# Editing a nanobody against a DUF2089 protein

The target is a DUF2089 domain-containing protein from Thermotogota. Its binding site is a mostly helical surface, with a short loop, where nonpolar side chains lie among polar and charged ones.

Target sequence: MHDVLKKCPVCGGRLFATSLKCLNCKSTFQGRFSLNEFSTLSQDALNFLRVYLKNRGNLSKVAEIMNISYPTAHVWFSNVLKQLGYLQPSEQVGKTFYVDVADVLEDLENGDINFQEALNVLKTGKKRRDSS

Starting nanobody, 119 residues: QVQLQESGGGLVQAGGSLRLSCAASGSTYTFNRSGWYRQAPGKLRELVAAIDFFGLLEYADSVKGRFTISRDNAKNTVYLQMNSLKAEDTAVYYCNALRIYGTDVSHYWGQGTQVTVSS

Predicted starting complex, target first:
Amino acid sequence: MHDVLKKCPVCGGRLFATSLKCLNCKSTFQGRFSLNEFSTLSQDALNFLRVYLKNRGNLSKVAEIMNISYPTAHVWFSNVLKQLGYLQPSEQVGKTFYVDVADVLEDLENGDINFQEALNVLKTGKKRRDSS
Amino acid sequence: QVQLQESGGGLVQAGGSLRLSCAASGSTYTFNRSGWYRQAPGKLRELVAAIDFFGLLEYADSVKGRFTISRDNAKNTVYLQMNSLKAEDTAVYYCNALRIYGTDVSHYWGQGTQVTVSS
């Protein structure tokens, strides 16, 4: 059994289902059935979300289990949010600018950048690539 | 039965270059994160560089601008290009990989390769 198509292969548009079949009793249902936003997640994003939920949303514990920094775990979580469409436009970035927001906030808290600089990075999506 | 095999370590003069390779065997899938750690005598193991499945690159401040991590998915191999080597880069370098499958999280480590930078 194949995973549901994440988007239309012709135009990239959203999909809906017209037919469902029960695997147990074989009943068939015709209609207009929505696919929720979780069906559009990449497999890697879905697997990360599964680990996150298994750990009751404790991102610090997830970071520990994965042996990654807490800011990195936040970036991975932000990528899941982006794929779900939960990020605001000012937070969205291209792949090369998919940033560690926690590093921007840490820089602001430490006085490494001022408030306007932090706003500019978050609005433009420019990544502070080396997190210094 | 995934195994990571490092290669490319050795002795090099300060200012020289080395390229480390980490080949994964026992699977052809892409890891969620691959990276290099190093440990000098009497020091804790530290992250050197990492690359993840979202395309995020991470470098330790001490190696920024000198080291470059890259991945060849066709060969299932991760590389660390080390330029402008310094004596303080002397350490055992370990390859690390992370896989998330379903809810299972697996870590893999190589055996390590020695890098020695002479003055």

Numbering runs sequentially along each chain and follows no antibody scheme. Every structure and every effect on binding described here is computed rather than measured.

In the starting model, the nanobody's CDR2 loop gathers around target W76, which CDR1 also touches, while CDR3 reaches target N47, R50, K54 and M66. Each step edits the baseline, meaning the best nanobody so far.

## 1. L57I/L98Q

The predicted binding outlook for L57I/L98Q is strongly negative. In the baseline, binder L98 in CDR3 rests against target M66 and W76, while binder L57 in CDR2 only grazes target K127. The variant cannot be placed reliably on the target. A polar amide may suit those nonpolar neighbours poorly, though the two edits cannot be separated. Neither is kept.

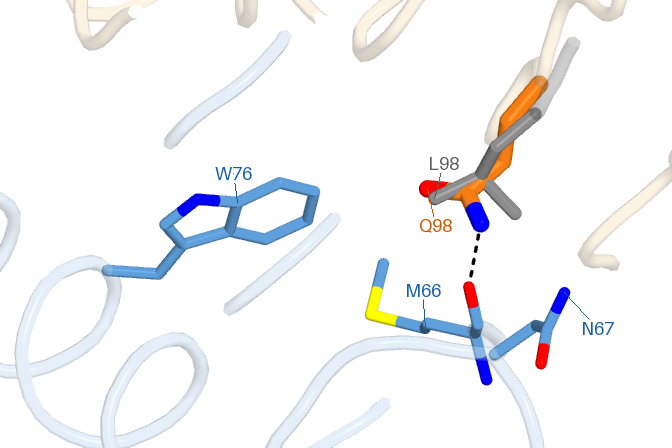
L98Q beside target M66, N67 and W76, with the old side chain gray, the new one orange and target residues blue. In every panel, a dashed line is a polar contact in that particular model; only those that persist from model to model count as bonds in the text.

## 2. D52L/E58Y

Against the target, D52L/E58Y is predicted to make a far worse binder. In CDR2, binder D52 touches and hydrogen-bonds to target W76, and binder E58 bonds to target T72. Leucine's side chain cannot hydrogen-bond, and tyrosine has a different shape and charge from glutamate. Either change might explain why no convincing complex emerges. The baseline stays.

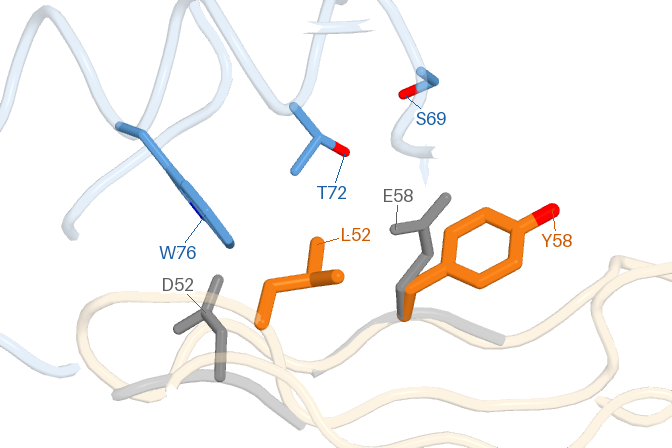
D52L/E58Y laid onto the earlier design's pose, with target S69, T72 and W76.

## 3. D52E/L57I

If D52E/L57I is tested, it is expected to come out far behind the baseline. Its placement on the target is uncertain. Glutamate keeps the charge of binder D52, but its extra carbon could misalign the bond to target W76. L57I also appears in the poor variant of step 1, however, and may itself disturb CDR2. Both edits are dropped.

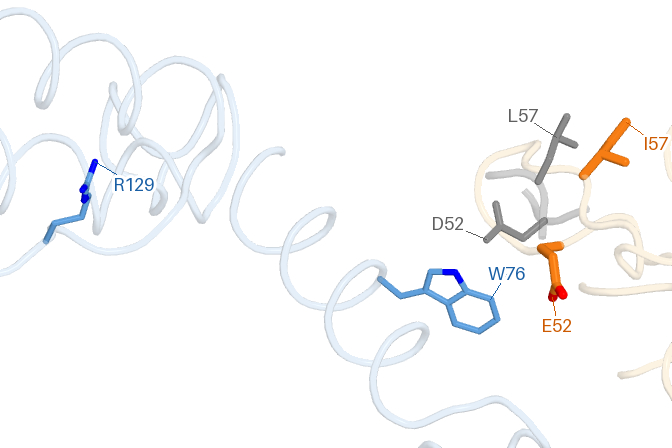
D52E/L57I with target W76 and R129.

## 4. Y59W/T103I

For Y59W/T103I, we'd expect binding on par with the baseline's. Binder position 59 in CDR2 makes no lasting target contact with either ring. In CDR3, isoleucine at 103 lies against target R50 and K54 just as threonine does. The baseline is unchanged.

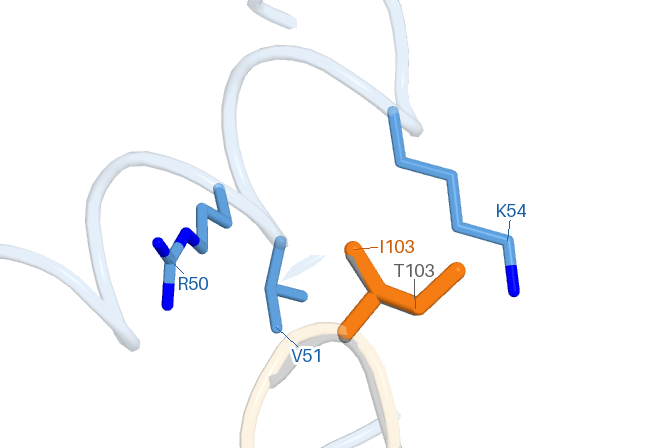
T103I with target R50, V51 and K54.

## 5. G102F

G102F gives a nanobody predicted to bind more tightly than the baseline. This CDR3 position keeps its backbone hydrogen bond to target N47, and the new ring leans on target R50. That contact may help, but so may simply replacing flexible glycine, which could steady the loop. G102F joins the baseline.

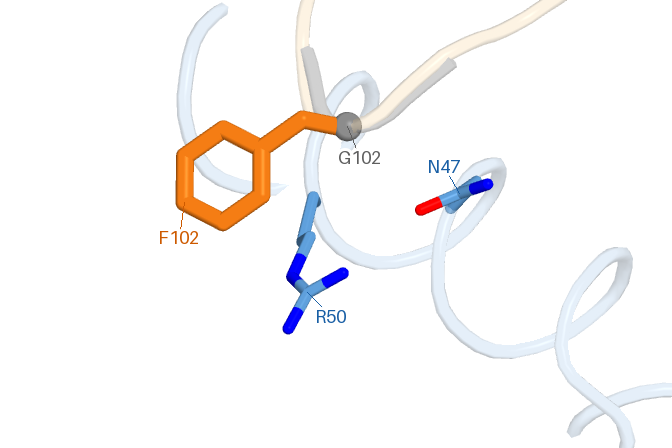
G102F with target N47 and R50.

## 6. L56H

The computed binding outlook for L56H is likely neutral. Leucine and histidine both touch target V75 from this CDR2 position, suggesting that it tolerates some polarity. Binder F54 gains contact with target A45, to no evident benefit. The edit is not kept.

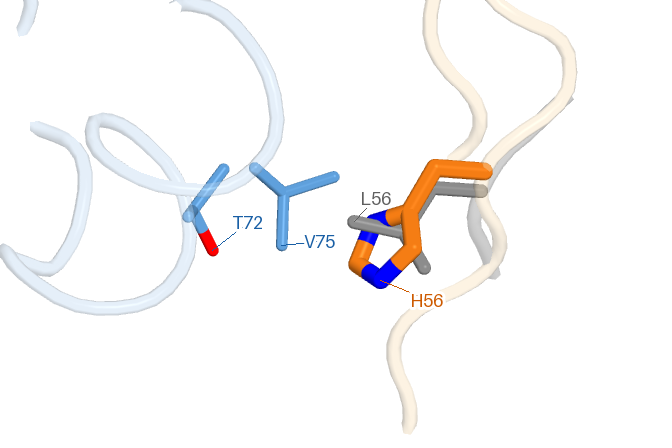
L56H with target T72 and V75.

## 7. T103I/H107L

T103I/H107L makes for a better predicted binder. In CDR3, position 103 still meets target R50 and K54. Binder position 107 gives up a hydrogen bond to the backbone of target I65 but stays against target M66 and N67, and leucine may suit the nonpolar methionine better. The neutral result with T103I in step 4 points toward H107L, though neither edit is tried alone. Both are carried forward.

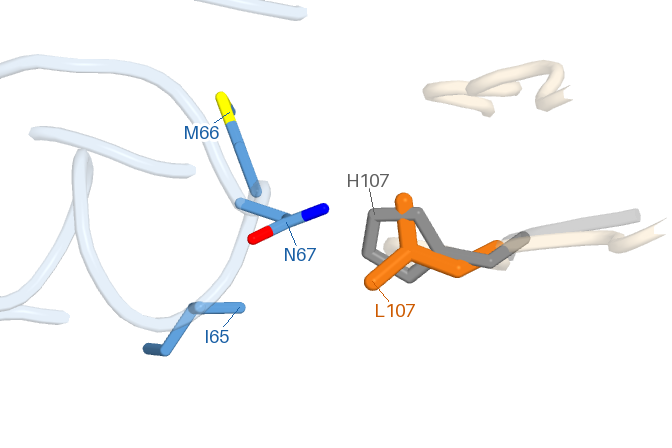
H107L with target I65, M66 and N67.

## 8. L98N/Y101V

By prediction, L98N/Y101V should come out behind the baseline. Binder position 98 trades its packing against target M66 and W76 for a hydrogen bond to the M66 backbone. Position 101, also in CDR3, only brushes target N47 either way.

Elsewhere, binder N96 gains a bond to target N67 and binder I100 reaches target V51, while binder N32 loses its bond to target D44. The lost packing at 98 is a plausible cause, and the new hydrogen bonds apparently do not compensate. Both edits are discarded.

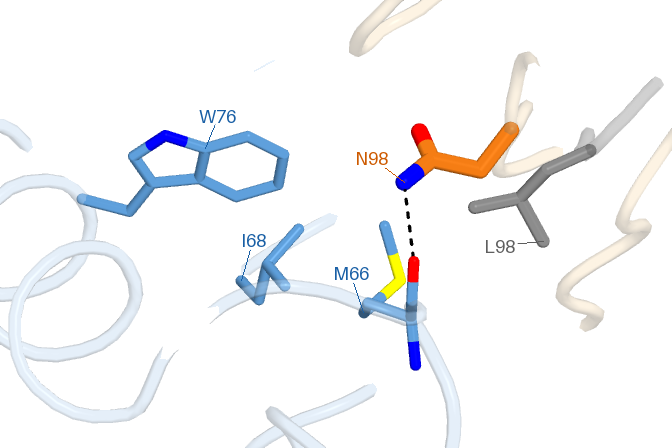
L98N with target M66, I68 and W76.

## 9. Y101F/I103M

For Y101F/I103M, we'd expect binding to roughly match the baseline's. Binder position 101 hardly meets target N47, with or without its hydroxyl. Methionine at binder position 103 keeps the contacts with target R50 and K54, perhaps along their hydrocarbon stems. Binder Y37 gains a bond to the backbone of target N67, but the baseline stands.

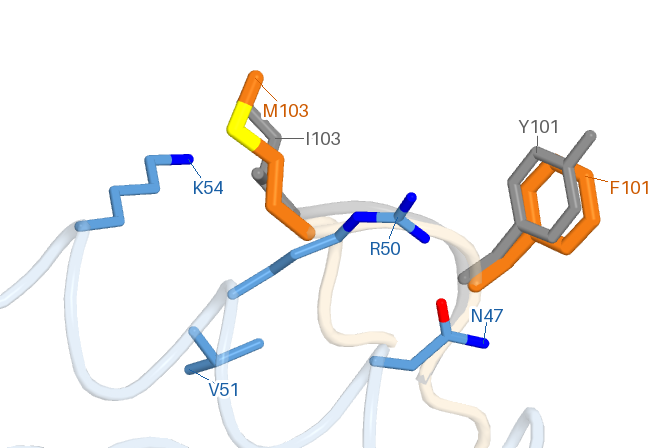
Y101F/I103M with target N47, R50, V51 and K54.

## 10. F102Q

With F102Q, the nanobody is modelled to bind about as tightly as the baseline. Glutamine keeps the backbone bond to target N47 but loses the packing against target R50, while binder Y37 gains a bond to target N67. The ring thus seems dispensable, which fits the idea that step 5 works by replacing glycine. Binder F102 stays.

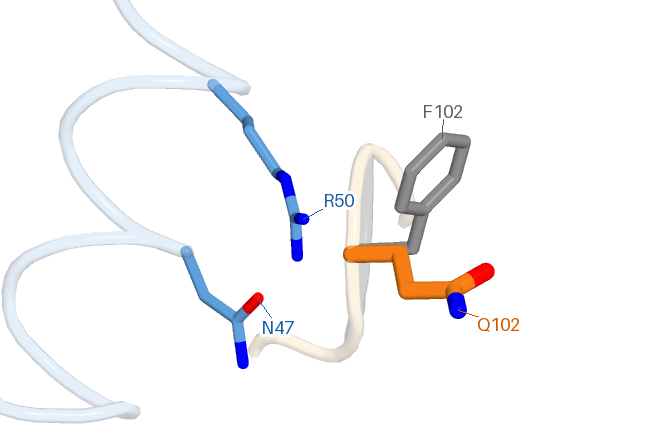
F102Q with target N47 and R50.

## 11. F53Y

F53Y has a neutral predicted binding outlook. Either ring at this CDR2 position sits against target D44 and W76, and the added hydroxyl forms no hydrogen bond to the target. The baseline keeps phenylalanine.

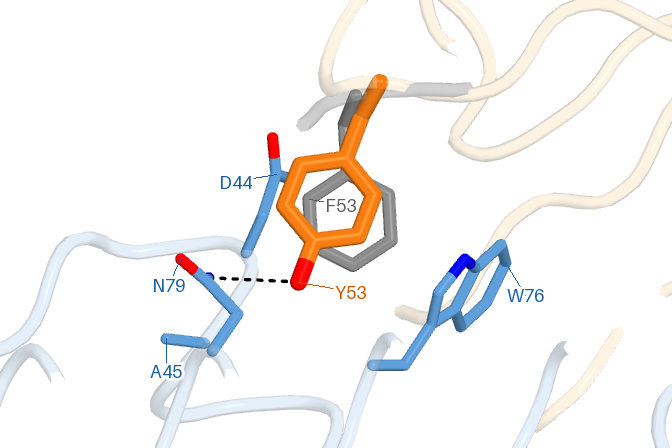
F53Y with target D44, A45, W76 and N79.

## 12. F54V/L98R

Against the target, F54V/L98R is expected to make a much worse binder. In the baseline, CDR2's F54 lies against target W76 and N79, and binder L98 against target M66 and W76. Valine offers less surface, while arginine brings a charge to a nonpolar patch. Either could account for the lack of a dependable bound arrangement, and neither is kept.

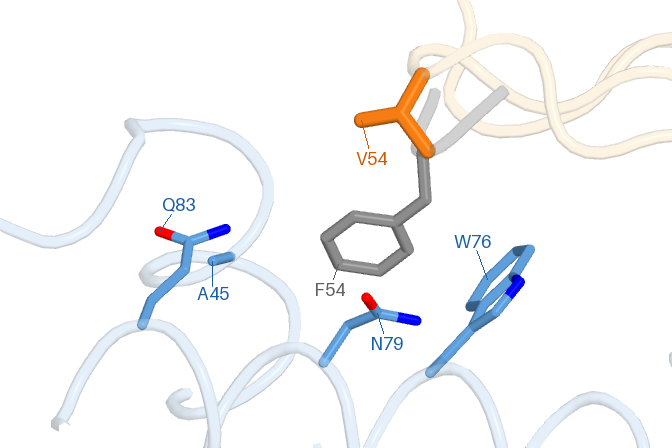
F54V laid onto the earlier design's pose, with target A45, W76, N79 and Q83.

## 13. L98Y

If L98Y is tested, the prediction is that it falls far behind the baseline. Leucine's fit against target M66 and W76 gives way to a complex too uncertain to read. Here binder position 98 changes alone, so its sensitivity is clear. Tyrosine is probably too bulky or too polar, and together with the earlier substitutions this suggests a need for a medium-sized nonpolar side chain. Leucine remains.

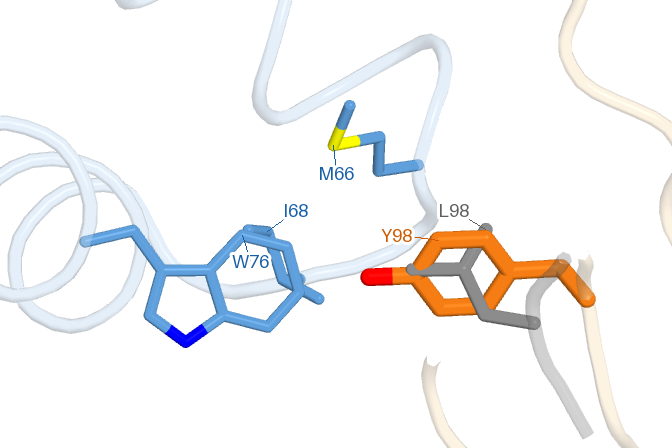
L98Y with target M66, I68 and W76.

## 14. N32Y/L107R

For N32Y/L107R, we'd expect much weaker binding than the baseline's. Binder N32 in CDR1 hydrogen-bonds to target D44, and binder L107 touches target M66 and N67, but the variant has no trustworthy placement. A large ring may crowd the first site, or a charge may be unwelcome at the second. Both edits are dropped.

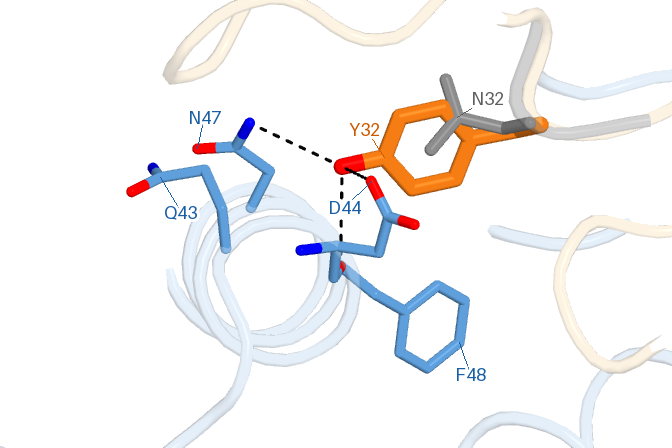
N32Y with target Q43, D44, N47 and F48.

## 15. N32S/I100L

N32S/I100L yields a tighter predicted binder than the baseline. The smaller serine preserves the bond to target D44. In CDR3, leucine at 100 keeps the contacts with target N47 and M66, adds target F48, and regains a backbone bond to N47 seen in the starting design. Binder F53 also picks up target A45. Leucine branches farther from the backbone than isoleucine and may fit better, though the gain belongs to the pair. Both are kept.

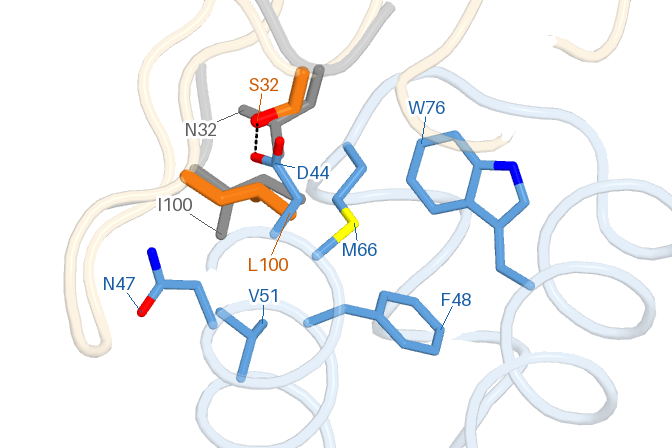
N32S/I100L with target D44, N47, F48, V51, M66 and W76.

## What the target wants from a binder

The best design carries N32S/I100L/G102F/T103I/H107L. It is predicted to bind far better than the starting nanobody, with moderate confidence in the modelled interface.

Final sequence: QVQLQESGGGLVQAGGSLRLSCAASGSTYTFSRSGWYRQAPGKLRELVAAIDFFGLLEYADSVKGRFTISRDNAKNTVYLQMNSLKAEDTAVYYCNALRLYFIDVSLYWGQGTQVTVSS

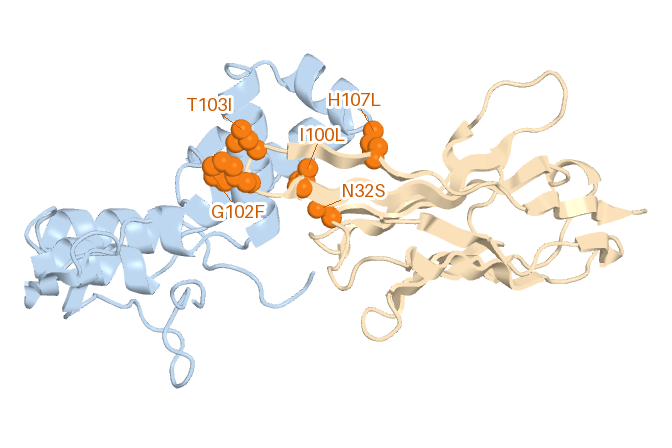
The final complex, with the target pale blue, the binder pale orange and side chains that differ from the start as orange spheres.

The predictions favor nonpolar cover for target M66 and W76. Binder L98 touches both and is the clearest requirement. Binder L100, V105 and L107 add aliphatic contacts around the methionine, while binder R33 and the aromatic rings at 53 and 54 meet the tryptophan.

They also favor keeping the polar links, although that evidence comes from paired edits: binder D52 to target W76, binder E58 to target T72, and a small hydrogen-bonding residue at binder position 32 to target D44. CDR3 holds target N47 through its backbone at 100 and 102, and the latter does well with phenylalanine or glutamine in place of glycine. Binder positions 56, 59, 101 and 103 appear more forgiving.

Above all, the predictions argue against polar, charged or bulky residues at binder position 98. More tentatively, they discourage shrinking 54, putting a large ring at 32 or placing a charge at 107.